Changes to a minibinder against a mycobacterial monooxygenase

The target was the antibiotic biosynthesis monooxygenase of Mycolicibacterium bacteremicum. The site was a stretch of loop, helix and strand, rich in proline, leucine and alanine and flanked by lysines.

Target sequence: MSVTVLLELRFQPDAVDRAREVMGRALTDTRAFAGNVVTDVLIDEDDETHWIIYEVWESVDHDEAYRAFRAGEGKLTDLPPLLAAPPNKTRYTTSDV

Starting binder, 63 residues: EEEFFETMREFVHSEETARRYIAWAYRYAEKHGMSPEEEREFIAEVIRVAIEILEAERRRAAQ

Predicted starting complex, target first:
């Protein structure tokens, strides 16, 4: 059963252009990772430093395998220096309501 | 609280990012209304996790 992940990122005011570069490279790998159904970057129209990374994975196991990759060999070392706050990650299931 | 440590494990890789996460941990504790004792325990755990991550990163770099 697919799952949806929202990763909230808040960038420092002067880091947006660099964030686009870093995230563009990182998300190429994300979109290619086993089980990624879709990955989109949503940018708050009132605050360009506030992004939501919208991710759909084929299963919880696929999401967890991707997270393990990012905690180890796939760690994004260029991203944390650009952040103004800790990332916030929440996982959801889809409802037919 | 679990989400804080999940992202911490993904994003901490150096002493600099560990220090950022410790500073963020104080703000997180304030935002979530932790008592002084809860805050102390939370910060201690953040520091322990940061040390574990940095040791693991050092071992990877040595391979």
């Amino acid at each position: 059963m697919s799952v949806t992940v929202l990763l909230e990122l808040r960038f420092q005011p002067d880091a947006v252009d660099r964030a686009r570069e870093v995230m563009g490279r990182a998300l190429t790998d994300t979109r290619a990772f086993a089980g990624n159904v879709v990955t989109d970057v949503l940018i708050d129209e009132d605050d360009e430093t506030h992004w939501i990374i919208y991710e759909v994975w084929e299963s919880v196991d696929h999401d967890e395998a991707y997270r393990a990759f990012r905690a180890g060999e796939g760690k994004l070392t260029d991203l944390p220096p650009l952040l103004a706050a800790p990332p916030n990650k929440t996982r959801y299931t889809t409802s037919d309501v | 609280e679990e989400e804080f440590f999940e992202t911490m494990r993904e994003f901490v890789h150096s002493e600099e990012t560990a220090r950022r996460y410790i500073a963020w941990a104080y703000r997180y504790a304030e935002k979530h209304g932790m008592s002084p004792e809860e805050e102390r325990e939370f910060i201690a755990e953040v520091i322990r996790v940061a040390i574990e991550i940095l040791e693991a990163e050092r071992r990877r770099a040595a391979q």

All structures and binding effects described here came from computation, and none was measured.

In the starting model, binder Phe4, Tyr21 and Trp24 gathered around target Pro86, while binder Phe11 lay against target Leu79, Pro80 and Pro87. Binder Glu6 and Glu10 formed salt bridges with target Lys89, and binder Glu57 formed one with target Lys75. Each step was made on the best design so far, called the template, and compared with it. All changes were in the binder.

Step 1. The Y21N variant was predicted to engage the target less strongly than the template did. The Tyr21 ring, on binder helix 2, had rested on target Pro86, a common pairing of aromatic and proline rings. With the small, polar asparagine, the binder could not be placed reliably, so lost packing was only a possible cause. Tyr21 stayed.

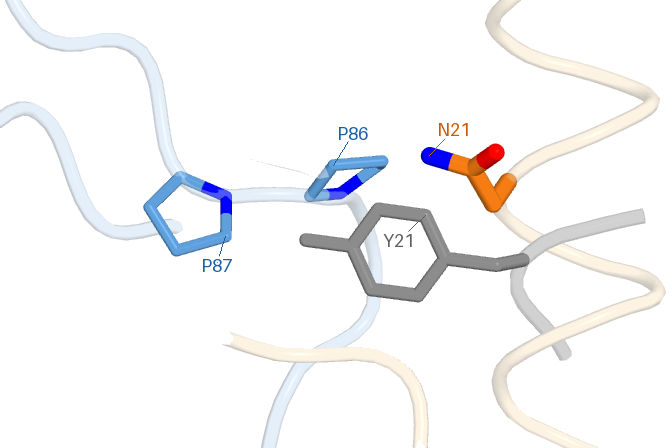
Y21N beside target Pro86 and Pro87, with the old side chain gray, the new one orange and target residues blue. The close-ups each come from a single predicted structure, whose polar contacts are dashed; the discussion ignores those that don't recur across predictions.

Step 2. For E10R/E57H, the computed call was weakened binding. Glu10 on helix 1 and Glu57 on helix 3 had paired with target Lys89 and Lys75, respectively. No dependable pose emerged. Removing two acids and adding a positive charge near lysines was plausibly unfavorable, though the effects could not be separated. Neither change was kept.

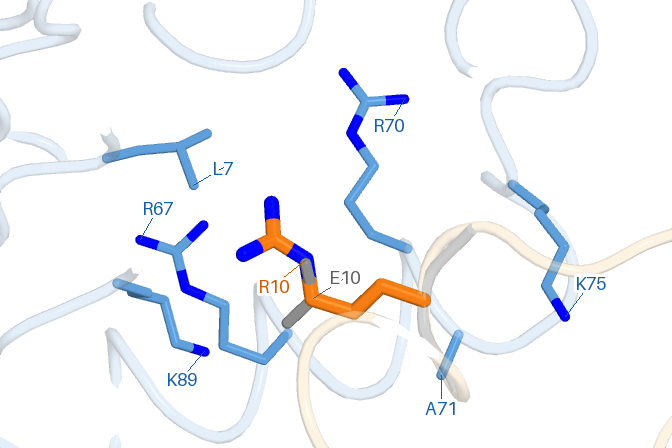
E10R, with the variant laid onto the earlier pose, near target Arg67, Arg70, Lys75 and Lys89.

Step 3. Once Y21D was made, predicted recognition of the target continued essentially unaltered. Asp21 held no lasting contact, and binder Phe4, Thr17 and Arg20 lost their respective contacts with target Pro86, Pro80 and Pro81. The contacts did not explain why aspartate was tolerated when asparagine was not. The template was retained.

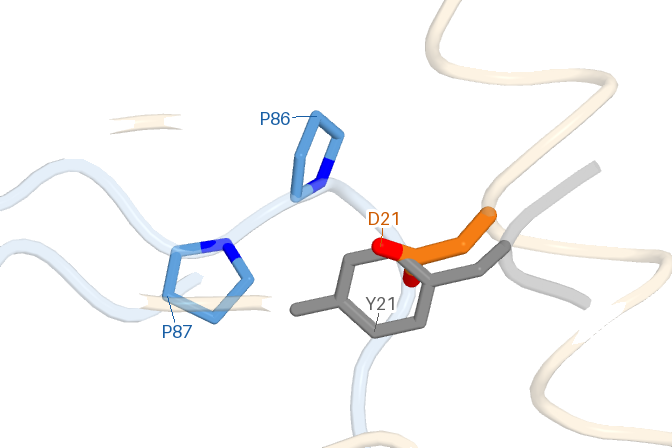
Y21D beside target Pro86 and Pro87.

Step 4. Under W24I, modelled affinity moved downward. Trp24 on helix 2 had covered target Leu83 through Pro86 and hydrogen-bonded to the Ala84 backbone. Isoleucine offers neither a broad ring nor a side-chain donor, which may be why its placement was uncertain. The change was dropped.

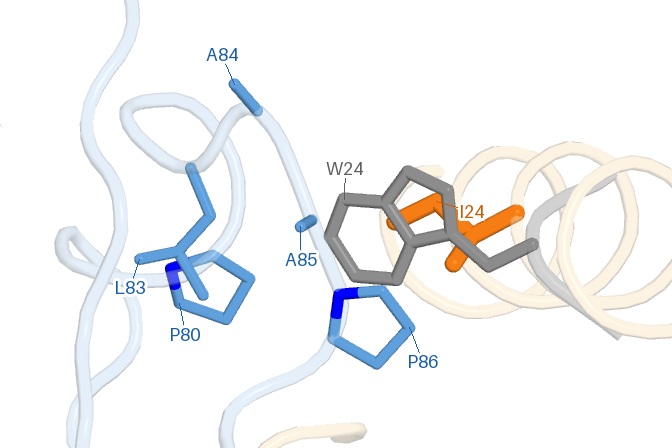
W24I with target Pro80, Leu83, Ala84, Ala85 and Pro86.

Step 5. With R9N/E10A/E57L, predicted binding weakened. The backbone of binder Arg9 had hydrogen-bonded to target Lys75, and the two glutamates had supplied salt bridges. The variant gave no trustworthy pose. It lacked the same acids as in step 2, suggesting that at least one was useful, although R9N could also have contributed. The template stood.

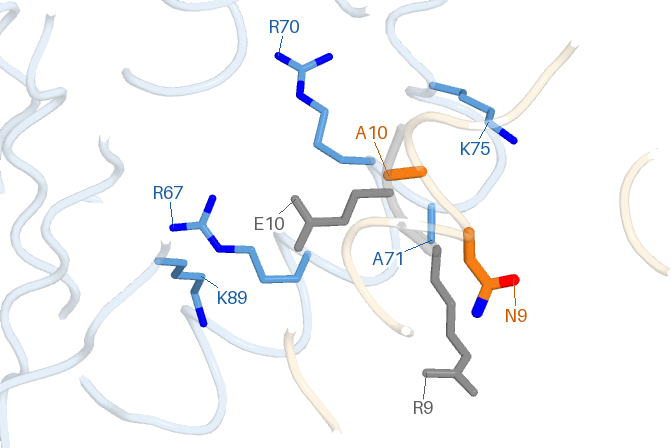
E10A and R9N near target Arg67, Arg70, Lys75 and Lys89.

Step 6. After E10M/I51E, binding to the target was predicted to improve. Binder position 10 gave up its salt bridge with target Lys89, and the methionine settled against target Arg67 and Arg70. A flexible nonpolar chain can lie along arginine's hydrocarbon stem, a plausible source of the gain. Position 51 on helix 3 had no stable contact before or after, but its share was not isolated. Although binder Thr17 left target Pro80, the variant became the template.

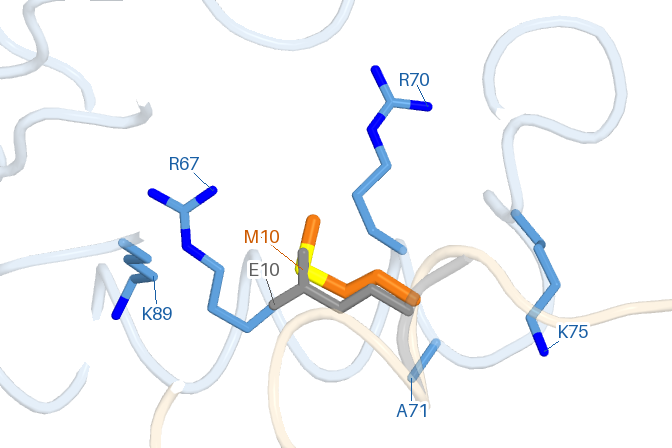
E10M among target Arg67, Arg70, Ala71, Lys75 and Lys89.

Step 7. The S14D variant engaged the target more strongly than the template did, according to the prediction. Neither residue at this position, in the loop between binder helices 1 and 2, held a target contact. Binder Thr17 regained target Pro80, while binder Arg20 lost its hydrogen bond to the target Pro81 backbone. Aspartate can stabilize the start of a helix, so the benefit may have been indirect. S14D was carried forward.

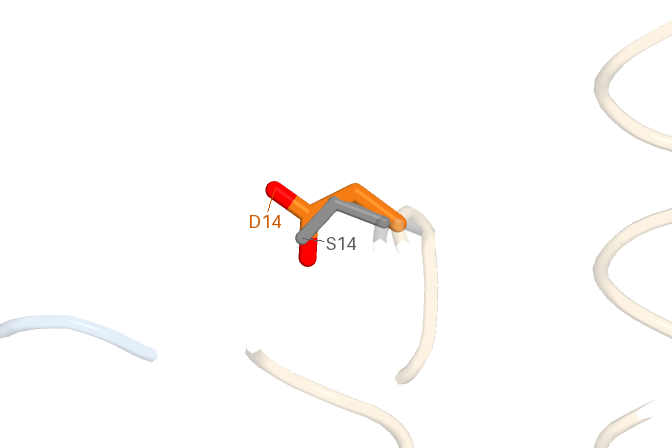
S14D, with no target residue near enough to be drawn.

Step 8. For E3H/M10F, the predicted call was weaker binding. Binder Glu3 had only grazed the target, whereas His3 hydrogen-bonded to the target Lys89 backbone. Phe10 kept target Arg67 but exchanged Arg70 for Lys89. Binder Trp24 recovered a hydrogen bond to target Ala84, while binder Thr7 lost its bond to the target Pro87 backbone. The rigid ring may have fitted less well than methionine, but His3 could equally have been responsible. Both were discarded.

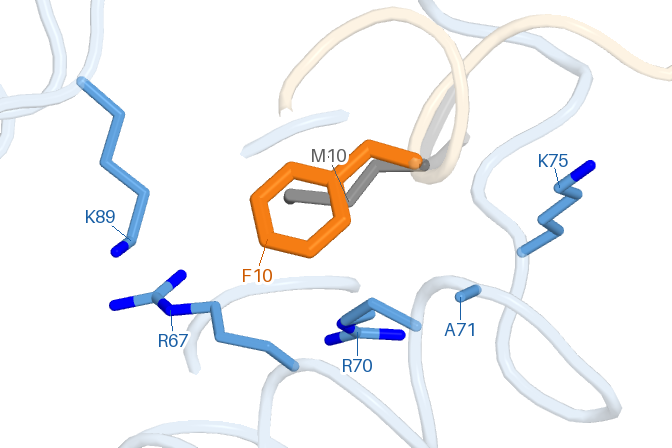
M10F near target Arg67, Arg70 and Lys89.

Step 9. When E6D/Y21H was made, computed recognition deteriorated sharply. Asp6 on helix 1 preserved the salt bridge to target Lys89, but His21 left target Pro86 and merely brushed Pro87. Binder Phe4, Thr7 and Met10 also lost contacts with target Pro86, Pro87 and Arg67, respectively. Keeping the charge pair was therefore not enough to preserve the other helix 1 contacts. The template stayed.

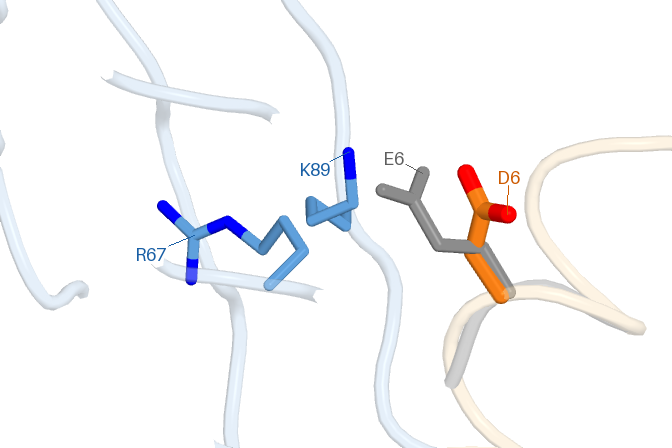
E6D with target Arg67 and Lys89.

Step 10. Under Y21V, predicted affinity moved far downward. The short, branched valine made no lasting contact, and the binder shifted. Its Met10 moved onto target Leu7 and Pro87 and its Phe11 reached target Leu83, while the same three helix 1 contacts as in step 9 disappeared. This single change suggested that tyrosine helped seat the binder, although the tolerated aspartate showed that a ring was not strictly required. Valine was rejected.

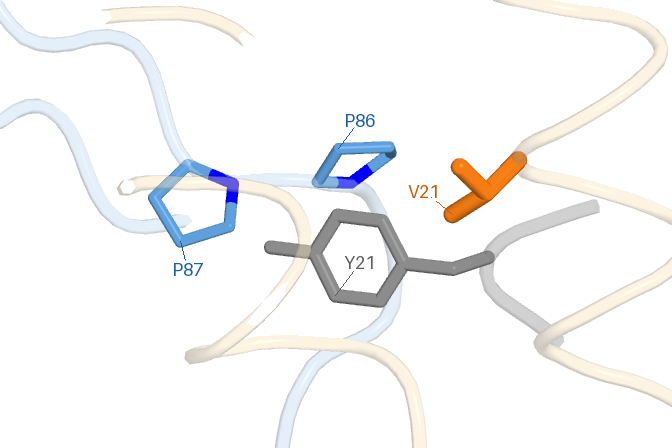
Y21V beside target Pro86 and Pro87.

Step 11. With Y21I/R60L, modelled binding weakened greatly, and no reliable pose was found. Arg60 on helix 3 had only skimmed target Ala71 and Gly72. Isoleucine branches close to the backbone as valine does, so replacing the tyrosine on target Pro86 seemed the likelier cause, though it was not tested alone. Neither change was retained.

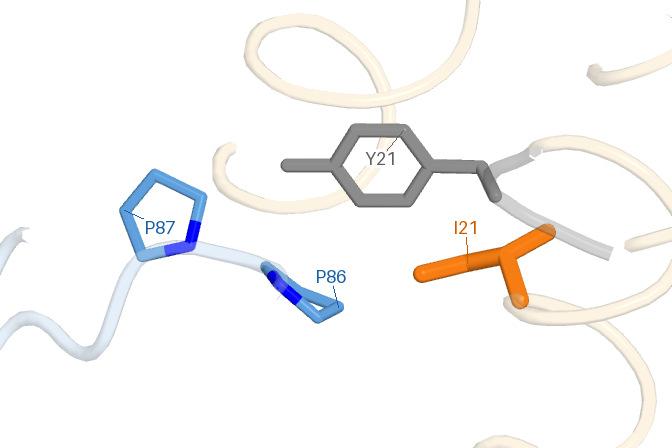
Y21I beside target Pro86 and Pro87.

Step 12. After M10E/K31R/A50M, expected binding was much reduced. The restored Glu10 lay against target Arg67 and Arg70 and formed salt bridges with Arg67 and Lys89. However, binder Glu6 lost Lys89 and binder Thr7 lost its hydrogen bond, and new packing by binder Met8, Phe11 and His13 did not compensate. The two glutamates may have competed for one lysine. Positions 31 and 50 stayed off the target but could have affected the fold. The template was unchanged.

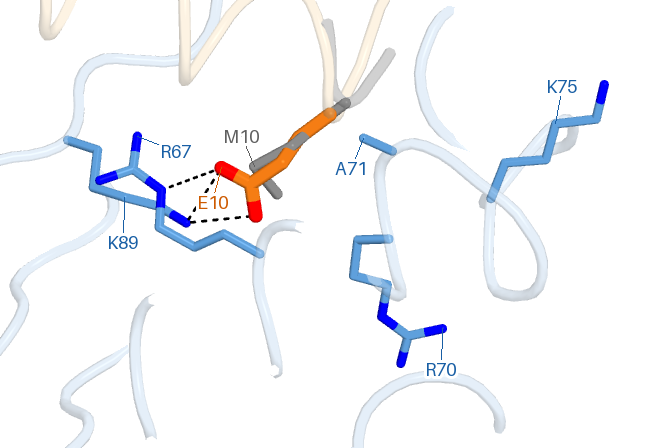
M10E among target Arg67, Arg70, Lys75 and Lys89.

Step 13. The E6F/R20F/W24S variant was computed to engage the target far less strongly than the template did. Phe6 traded the salt bridge for packing against target Leu7, Arg67, Arg70 and Lys89. Phe20 reached target Pro86, while Ser24 abandoned the patch that tryptophan had covered. The pose moved, costing binder Phe4 its packing and binder Thr7 and Arg9 their hydrogen bonds. The new aromatic contacts apparently could not replace the old arrangement, and the variant was set aside.

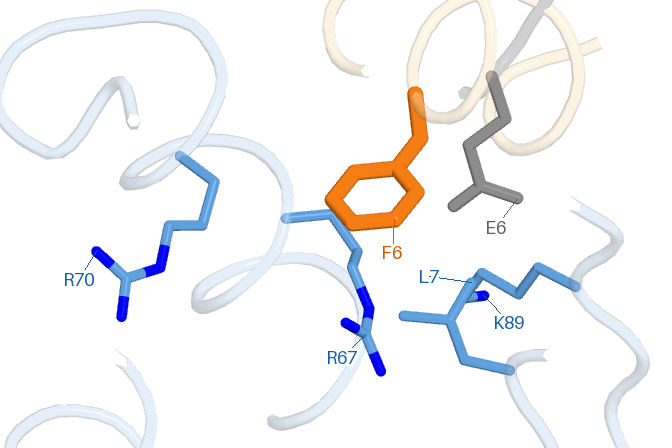
E6F with target Leu7, Arg67, Arg70 and Lys89.

Step 14. For E3L/E6V, the modelled call was greatly weakened binding. Leu3 remained marginal to the interface. Val6 touched target Arg67 but could not pair with Lys89, and binder Phe4 came off target Pro86. Removing two acids beside a basic patch probably cost electrostatic attraction. Both glutamates stayed in the template.

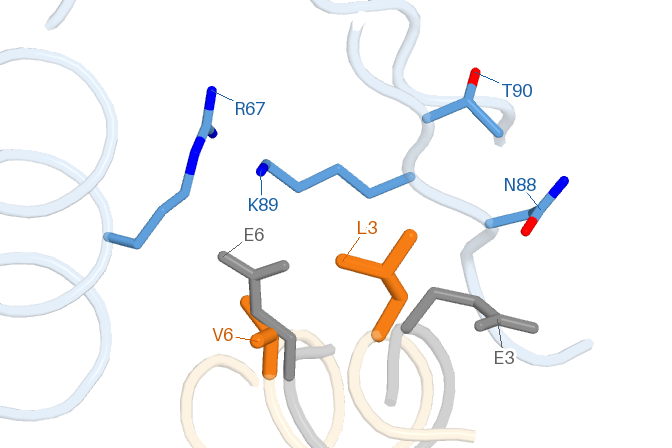
E6V and E3L near target Arg67, Asn88, Lys89 and Thr90.

Step 15. Once H13E/T17S/A61K was made, predicted recognition deteriorated. Glu13 in the binder loop still lay on target Thr77, but Ser17, lacking threonine's methyl group, scarcely reached target Pro80. Position 61 on helix 3 made no stable contact either way. Thinner packing on the proline was one possible cause, and a regained hydrogen bond from binder Trp24 to target Ala84 did not offset the loss. The changes were dropped.

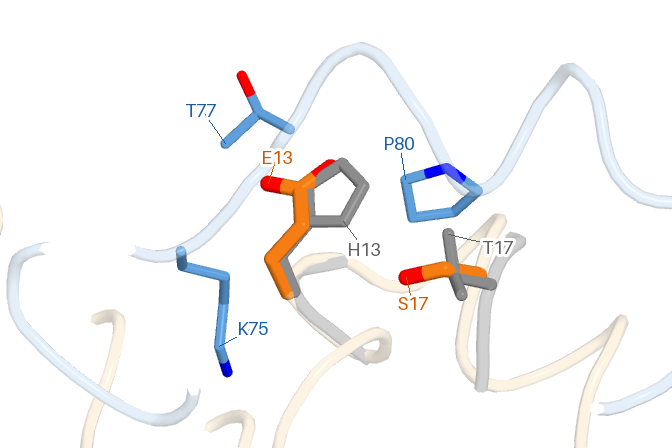
H13E and T17S with target Lys75, Thr77 and Pro80.

Step 16. Under R27E/E30R/I53V, computed affinity moved upward. Arg27 had bonded to the target Ala84 backbone in the starting design, but in this template neither it nor its helix 2 neighbor Glu30 held a contact, and nor did their replacements. Val53 on helix 3 grazed target Lys75 as isoleucine had, while binder Glu57 gained packing on that lysine. The contacts explained little, and no single change could be credited. All three entered the template.

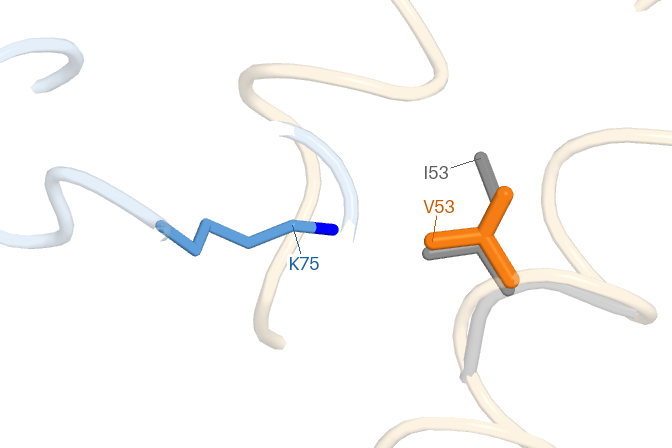
I53V beside target Lys75.

Step 17. With R9Y/M10E/H13N, predicted binding weakened. Tyr9 kept the backbone hydrogen bond to target Lys75, and Asn13 added packing on Lys75 and a bond to the target Thr77 backbone. Glu10, however, held only target Arg70, binder Thr7 lost its hydrogen bond, and binder Arg60 came near the like charge of Lys75. As in step 12, a return to Glu10 accompanied a decline without being isolated. The template was kept.

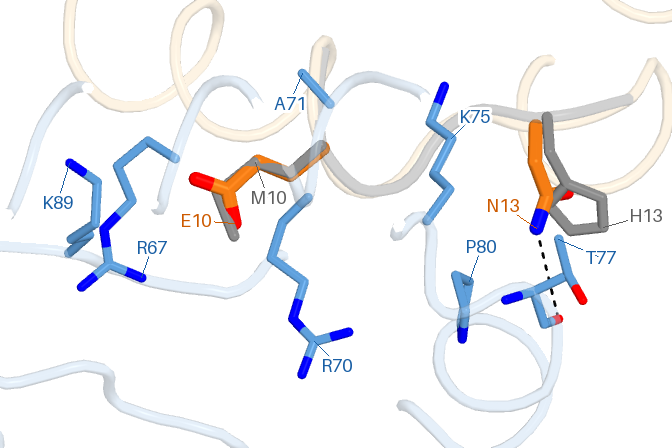
M10E and H13N near target Arg67, Arg70, Lys75 and Thr77.

The best design came from step 16 and carried E10M/S14D/R27E/E30R/I51E/I53V. It was predicted to bind far better than the starting design, with a confidently modelled interface.

Final sequence: EEEFFETMRMFVHDEETARRYIAWAYEYARKHGMSPEEEREFIAEVIRVAEEVLEAERRRAAQ

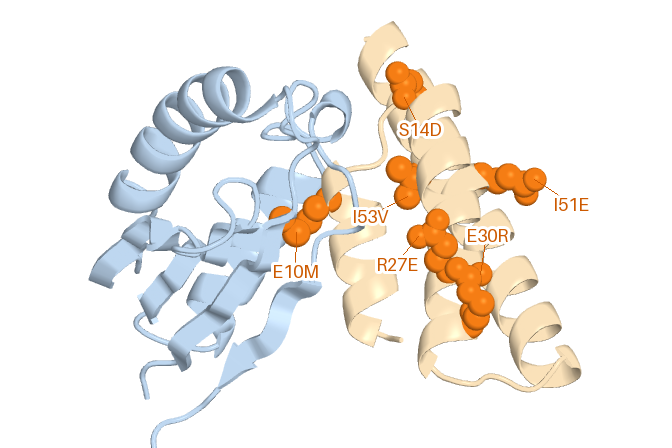
The final complex, with the target pale blue, the binder pale orange and side chains that differ from the start as orange spheres.

Overall, the predictions favored aromatic cover for the target's prolines: binder Phe4, Tyr21 and Trp24 around target Pro86, and binder Phe11 across target Leu79, Pro80 and Pro87, with binder Thr17 also on Pro80. At the basic edges, they favored glutamates at binder positions 6 and 57 for target Lys89 and Lys75, and a flexible methionine at position 10 along target Arg67 and Arg70. Several of these preferences rested on combined changes or on contacts alone, whereas aspartate at loop position 14 helped by itself without a steady target contact.

The predictions argued against shrinking Trp24, placing hydrophobic residues at position 6, or replacing Tyr21, where only aspartate was tolerated. They also favored preserving the hydrogen bond from binder Thr7 to the target Pro87 backbone, since every variant seen to lose it fared worse, whatever contacts it gained.